# Editing a minibinder against the cation transport regulator ChaB

The target was archaeal ChaB, possibly a single domain of it: MPWNSTEDLPEDIRTNLPSKAQEIFLNAFNSAWTGPCKDKASERDPCAFQRAWDAVKNLYRQEGDNWVSKDSITACPVSYS

The starting binder had 74 residues: NEHLDKIARKNLRRLRKKARKYPGKPAVTIMARDGDNIYTLMLDKKTDKVSVIPLAGPEASSGKYYVVDAKALQ

Backbone model:
Amino acid sequence: MPWNSTEDLPEDIRTNLPSKAQEIFLNAFNSAWTGPCKDKASERDPCAFQRAWDAVKNLYRQEGDNWVSKDSITACPVSYS
Amino acid sequence: NEHLDKIARKNLRRLRKKARKYPGKPAVTIMARDGDNIYTLMLDKKTDKVSVIPLAGPEASSGKYYVVDAKALQ
């Protein structure tokens, strides 16, 4: 089922992800759940869950128990090389 | 998948314990390592289903995930 707010997220996600990443997770989960995952029957939630994690991993990396923004690692906004 | 069923079975007690610790949460998750792979497992309290999703390692790029009934793992 889609989640109404970051408060509905599992506790370890709320603990280990910064607030911005939690919002990304929530929005990606709900978007996938209502879109590409809507016809997955019993696999709808895990389909959306995987897509939410993919969205977070695109912008954050795991450091121990926590996730940190990849932007802070590069110190620059997205730029073309 | 026999491998992912084993991972779910190994971690079911941890999932159920966490579900009891957080009674207001509709789902709980844990991280599990098996070899070079890291998985996130989710127990949905309403359906009693466990999802196993590769998060890091060789299997993470495959895009595959698995869902099993928790009762089938007991």
């Amino acid at each position: 089922m889609p989640w109404n707010s970051t408060e509905d997220l599992p506790e370890d996600i709320r603990t280990n992800l910064p607030s911005k990443a939690q919002e990304i997770f929530l929005n990606a989960f709900n978007s996938a759940w209502t879109g590409p995952c809507k016809d997955k029957a019993s696999e709808r939630d895990p389909c959306a869950f995987q897509r939410a994690w993919d969205a977070v991993k695109n912008l954050y990396r795991q450091e121990g128990d926590n996730w940190v923004s990849k932007d802070s690692i590069t110190a620059c906004p997205v730029s073309y090389s | 998948n026999e491998h992912l069923d084993k991972i779910a079975r190994k971690n079911l007690r941890r999932l159920r314990k966490k579900a009891r610790k957080y009674p207001g949460k509709p789902a709980v998750t844990i991280m599990a390592r098996d070899g070079d792979n890291i998985y996130t497992l989710m127990l949905d309290k309403k359906t009693d289903k466990v999802s196993v999703i590769p998060l890091a390692g060789p299997e993470a790029s495959s895009g595959k995930y698995y869902v099993v009934d928790a009762k089938a793992l007991q």

The site was mostly helical, with target Pro46, Phe49 and Trp53 offering nonpolar surface among polar residues such as Glu43, Asp45, Gln50 and Lys57. The binder met it mainly with β-strands. Binder Thr29, Thr40, Met42 and Ile53 gathered around target Phe49, while binder Leu55 lay against target Trp53 and Lys57.

All structures and outcomes here were computed, and none comes from a binding experiment.

## 1. I38L and Y65F

Together, I38L and Y65F ranked better than the start, and the variant became the current lead. On strand 2, Leu38 grazed target Gln62, where isoleucine had made no steady contact. In a loop, Phe65 kept the tyrosine's contacts with target Glu43, Pro46, Cys47 and Gln50, suggesting that the hydroxyl was dispensable. Binder Met31 also gained packing against target Trp53. Neither edit can be credited alone.

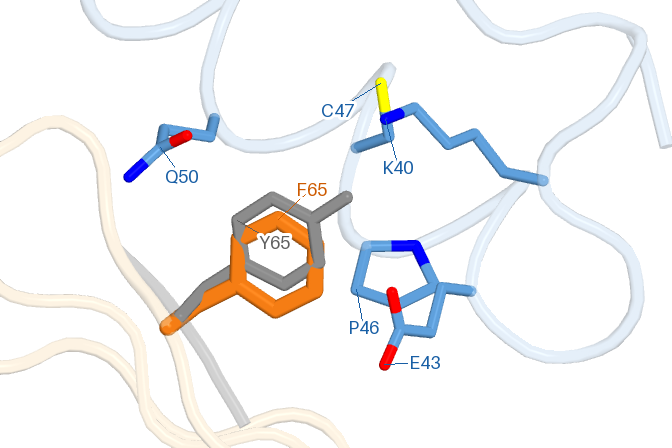
Y65F is shown with the old side chain in gray, the new one in orange, and target Lys40, Glu43, Pro46, Cys47 and Gln50 in blue. Throughout, dashed lines are the polar contacts of just the one model drawn; some don't hold up in repeat predictions, and the text doesn't count them.

## 2. K46W and I53K

The pair K46W and I53K was predicted to be severely damaging. No reliable binding arrangement emerged. Binder loop residue Lys46 had only brushed target Met1, whereas Ile53 on strand 3 had rested against target Phe49 and Gln50. Putting a charge into that packing is the likelier cause, though the edits were not separated.

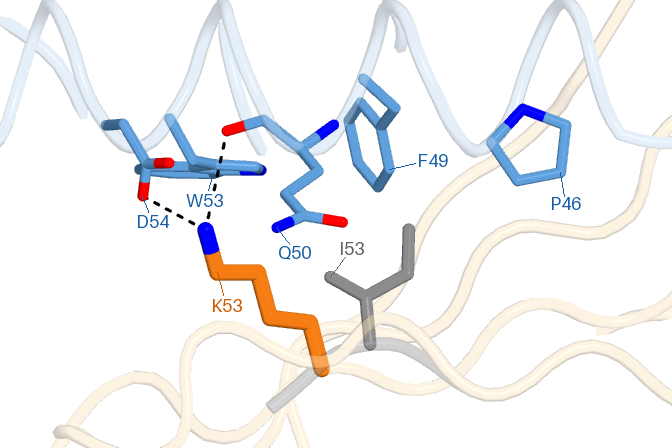
I53K is shown with target Pro46, Phe49, Gln50, Trp53 and Asp54.

## 3. T40F

Predicted binding was greatly improved by T40F, which was carried forward. Thr40 on strand 2 had scarcely reached target Phe49 and Trp53 in the current lead. Phe40 packed against both and against target Ile13, so the ring probably filled a nonpolar space that threonine left open.

Elsewhere, binder Lys18 gained a salt bridge to target Glu11 and binder Arg33 a hydrogen bond to the backbone of target Gly64, while binder Tyr22 and Lys25 lost contacts.

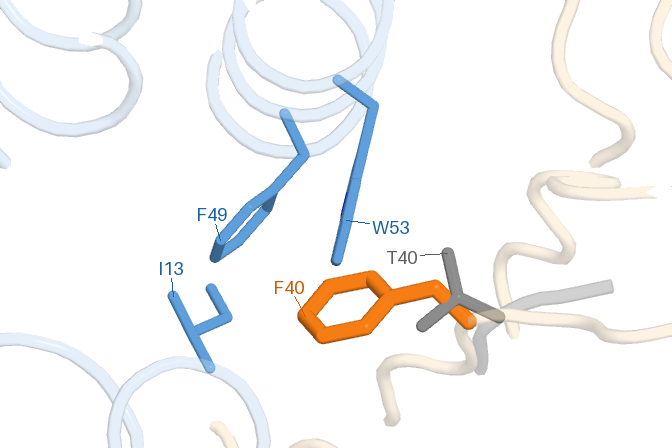
T40F appears beside target Ile13, Phe49 and Trp53.

## 4. L38Q and K64S

The calculation disfavored L38Q with K64S, so the current lead stayed. Gln38 kept the leucine's contact with target Gln62 and added a hydrogen bond, while loop position 64 remained at the fringe of target Gln50. Binder Lys18 lost its salt bridge to target Glu11. A new hydrogen bond need not pay off, since both partners must give up bonds to water.

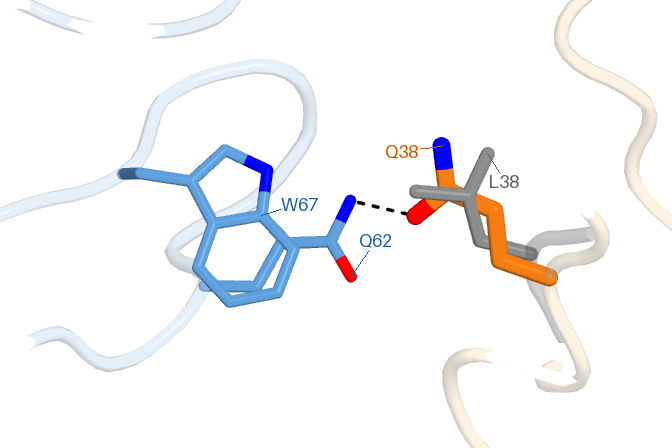
L38Q is drawn with target Gln62 and Trp67.

## 5. F40I and A56L

F40I plus A56L ranked far worse. The binder could no longer be placed with confidence. Isoleucine is nonpolar but may lack the reach to span target Ile13, Phe49 and Trp53 as Phe40 had. Leucine might also have crowded strand 3, where Ala56 had just touched target Gln62.

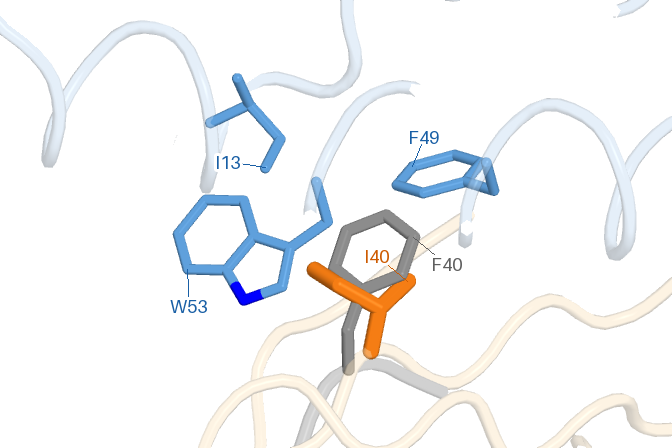
F40I is shown among target Ile13, Phe49 and Trp53.

## 6. F40Q and F65Y

Combining F40Q with F65Y was predicted to destabilize the complex severely. There was no dependable model of the new contacts. Since Tyr65 had been compatible with the starting interface, suspicion falls mainly on polar glutamine replacing the ring against target Ile13, Phe49 and Trp53.

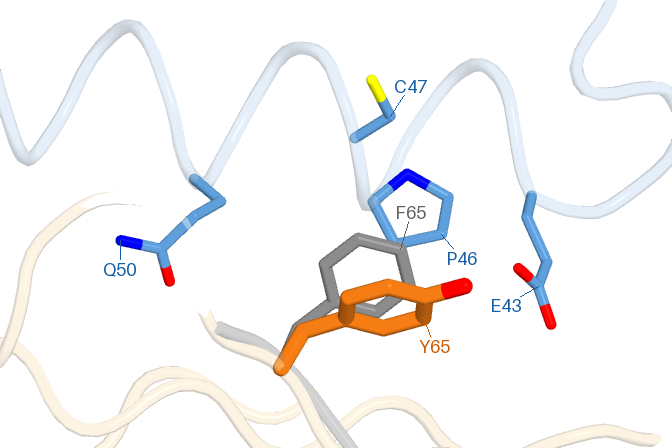
F65Y is overlaid on the earlier design's pose, with target Glu43, Pro46, Cys47 and Gln50.

## 7. I53V and F65M

With I53V and F65M, predicted binding was sharply reduced. Binder Val53 met target Trp53 in place of Phe49 and Gln50. Met65 retained target Pro46 and Gln50 but lost Glu43 and Cys47. Binder Met42 and Ser51 lost contacts too, suggesting that the two smaller side chains together let the sheet shift.

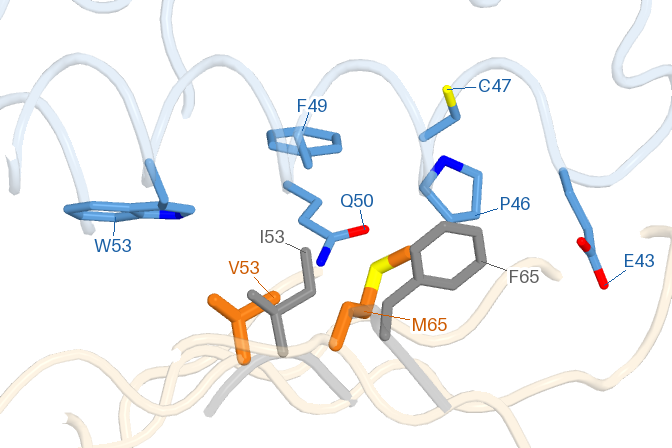
F65M and I53V appear with target Glu43, Pro46, Cys47, Phe49, Gln50 and Trp53.

## 8. F40M

F40M alone ranked worse than the current lead. Methionine still lay against target Phe49 and Trp53 but missed Ile13, and binder Leu55 lost its contact with target Trp67. A flexible nonpolar chain apparently filled this space less completely than a flat ring.

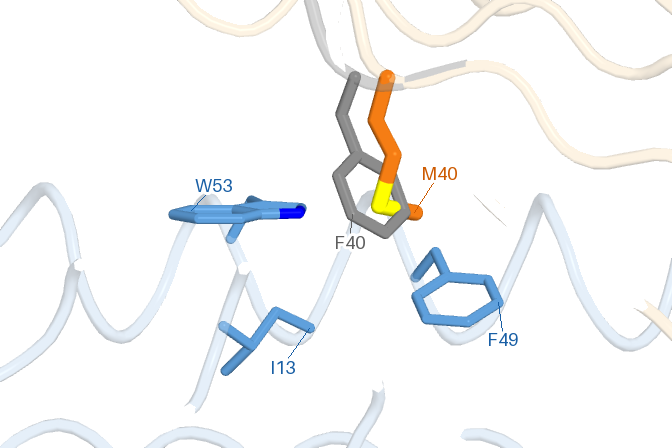
F40M is drawn beside target Ile13, Phe49 and Trp53.

## 9. M42K and A60S

M42K and A60S were strongly disfavored by the calculation. The binder's placement became uncertain. Met42 on strand 2 had packed against target Asp45, Pro46 and Phe49, and loop residue Ala60 had hydrogen-bonded to target Lys57 through its backbone. Serine could in principle keep that bond, so lysine's charge is the likelier problem, even with target Asp45 nearby.

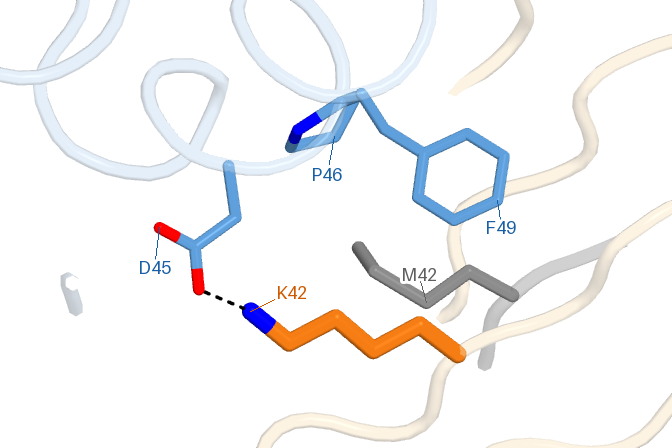
M42K is shown with target Asp45, Pro46 and Phe49.

## 10. T29N

The single edit T29N was predicted to be highly damaging. It left no trustworthy bound structure. Thr29 on strand 1 had rested on target Phe49. Asparagine lacks threonine's methyl group and is less suited to β-strands, so packing, strand stability or both may have suffered.

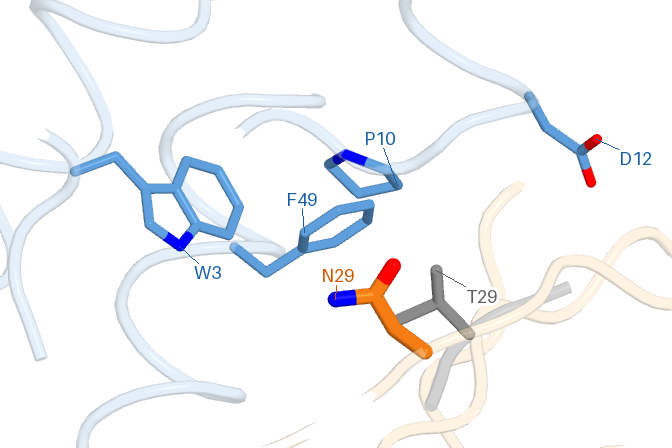
T29N appears with target Trp3, Pro10, Asp12 and Phe49.

## 11. M42F

M42F was predicted to be tolerated, ranking about the same, and was not kept. Phe42 met target Asp45, Pro46 and Phe49, just as methionine had. Binder Val67 gained a contact with target Pro46, while binder Lys18, Met31 and Ser51 lost contacts. Either nonpolar side chain seemed adequate here.

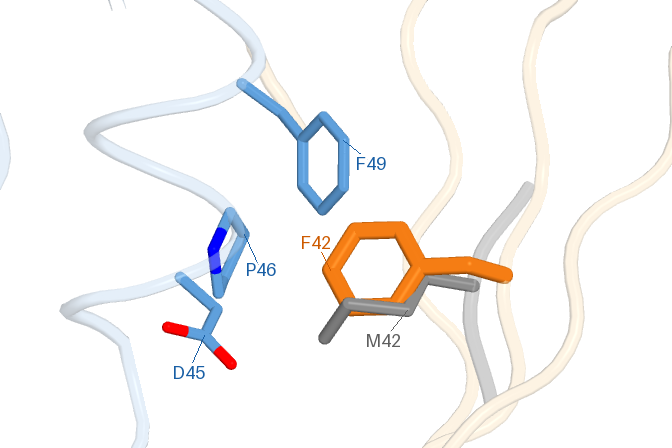
M42F is drawn against target Asp45, Pro46 and Phe49.

## 12. F40R and A56M

The variant with F40R and A56M ranked far worse. Its interface could not be modelled reliably. Arginine brought a charge to the position facing target Ile13, Phe49 and Trp53, which is probably costly. Enlarging Ala56 near target Gln62 may have contributed.

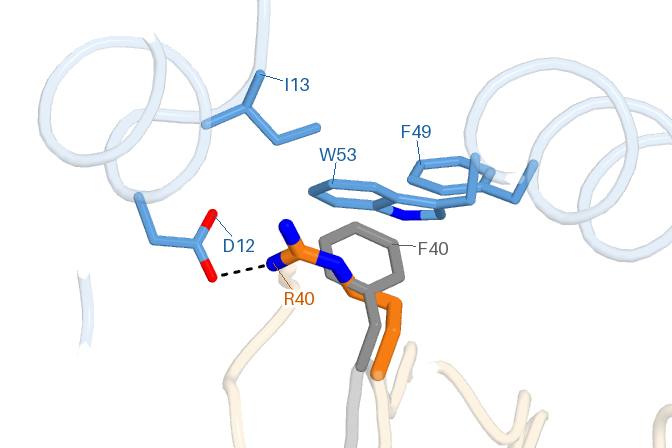
F40R is shown with target Asp12, Ile13, Phe49 and Trp53.

## 13. I30L and F40Y

Predicted binding was essentially unchanged by I30L with F40Y, and the current lead stood. Tyr40 preserved the ring contacts with target Ile13, Phe49 and Trp53, adding packing and a hydrogen bond to Asp12. On strand 1, Leu30 made a backbone hydrogen bond to that same aspartate, which Ile30 had only grazed. Contacts lost by binder Met31 and Leu55 may have offset these gains.

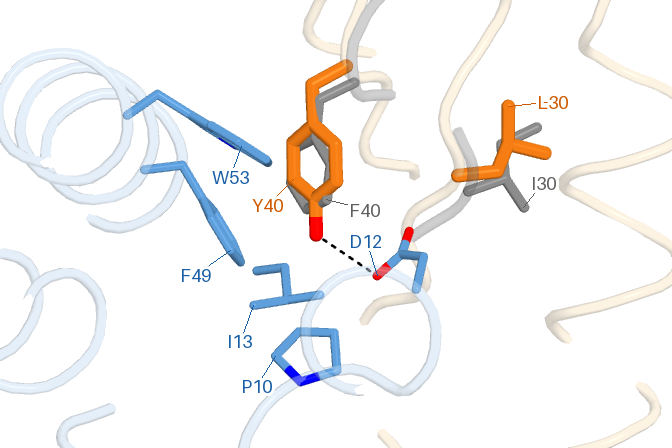
F40Y and I30L appear with target Pro10, Asp12, Ile13, Phe49 and Trp53.

## 14. S51Y and K64S

S51Y with K64S was predicted to be advantageous, and both entered the current lead. On strand 3, Tyr51 kept the serine's contact with target Pro46 and extended to Glu43. Position 64 still only skimmed target Gln50. Binder Arg33 and Ala56 gained contacts with target Gln62, although binder Phe65 lost target Gln50. The tyrosine's broader surface is a plausible explanation, but it was not tested alone.

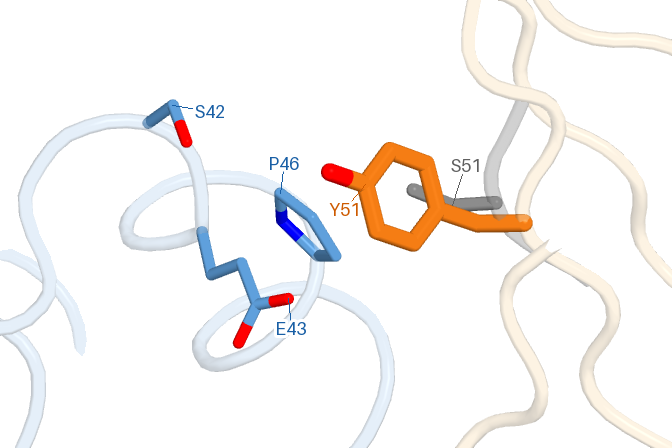
S51Y is drawn with target Ser42, Glu43 and Pro46.

## 15. S61P

S61P ranked about level with the current lead and was not adopted. Loop residue Ser61 had made a backbone hydrogen bond to target Lys57, which proline only lightly touched. Binder Pro54 gained a backbone hydrogen bond to that lysine, perhaps compensating.

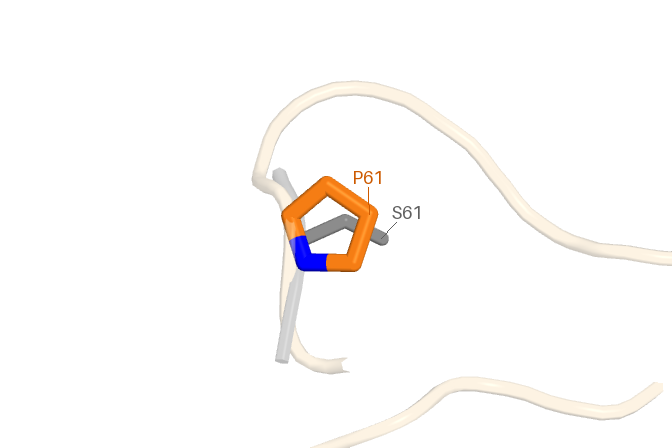
S61P is shown with no target residue close enough to draw.

## 16. F40T and F65Y

Restoring two starting residues through F40T and F65Y reduced predicted binding. Thr40 contacted target Phe49 and Trp53 but no longer reached Ile13. Tyr65 added a hydrogen bond to target Glu43 and packing against Gln50. Given trial 3, losing the ring at position 40 probably outweighed those additions.

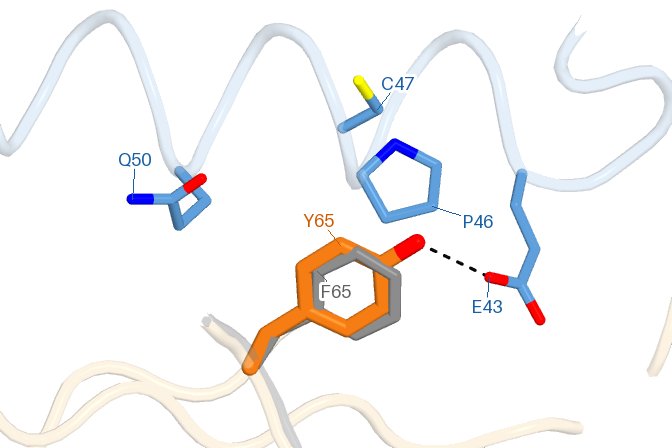
F65Y appears beside target Glu43, Pro46, Cys47 and Gln50.

## 17. I53F

I53F was predicted to stabilize the complex and was carried forward. Binder Phe53 kept the isoleucine's contacts with target Phe49 and Gln50 and also covered Pro46. The backbones of binder Pro54 and Leu55 gained hydrogen bonds to target Lys57, and binder Phe65 regained target Gln50. The larger side chain may have seated strand 3 more snugly.

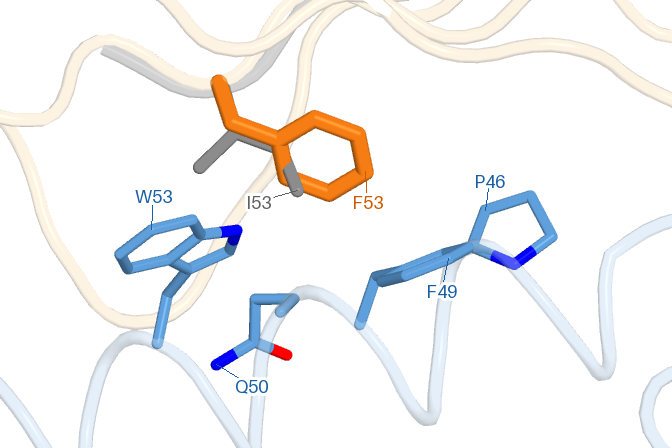
I53F is shown with target Pro46, Phe49, Gln50 and Trp53.

## 18. L38M

L38M was disfavored by the calculation. Leu38 had by now settled against both target Gln62 and Trp67, whereas methionine retained only Gln62. Binder Leu55 and Ser61 also lost their backbone hydrogen bonds to target Lys57. Leucine's branched shape seemed to fit this edge better.

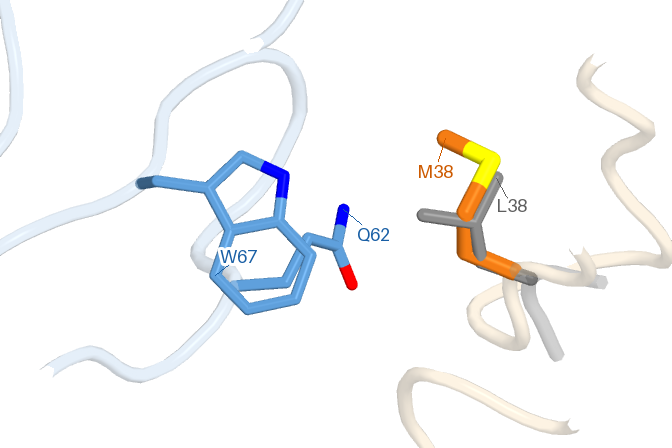
L38M is drawn beside target Gln62 and Trp67.

## 19. F40K

F40K ranked far worse than the current lead. No convincing complex was predicted. Lysine removed the ring that had covered target Ile13, Phe49 and Trp53, and its charge would probably be costly to bury among them.

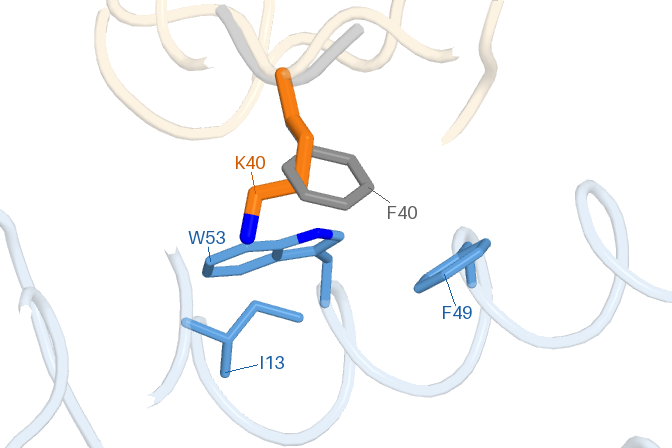
F40K is overlaid on the earlier design's pose, with target Ile13, Phe49 and Trp53.

## The final design and what the predictions favor

The best design came from trial 17 and carried I38L, T40F, S51Y, I53F, K64S and Y65F. It ranked far better than the start, and its interface was predicted with confidence.

Final sequence: NEHLDKIARKNLRRLRKKARKYPGKPAVTIMARDGDNLYFLMLDKKTDKVYVFPLAGPEASSGSFYVVDAKALQ

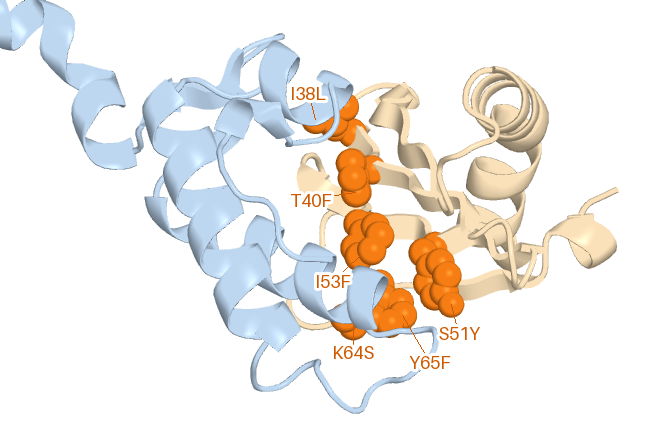
The final complex shows the target in pale blue and the binder in pale orange, with side chains changed from the start as orange spheres.

Above all, the predictions favor an aromatic ring at binder position 40, spanning target Ile13, Phe49 and Trp53. Phenylalanine served well, and tyrosine was comparable when paired with I30L. Methionine and threonine fell short, and every variant with isoleucine, glutamine, arginine or lysine there ranked far worse, although only lysine was tested alone.

Around target Pro46 and Phe49, they favor broad nonpolar coverage from the binder: phenylalanine at 53, methionine or phenylalanine at 42, and threonine over asparagine at 29. Binder Tyr51 and Phe65 extended that coverage to target Glu43, though each arrived with another edit. At the other edge, binder Leu38 and Leu55 met target Trp67, and backbone hydrogen bonds engaged target Lys57.

The predictions argue against putting positive charges in the central packing, even beside acidic target residues, and against trading a well-fitted nonpolar side chain for an extra hydrogen bond.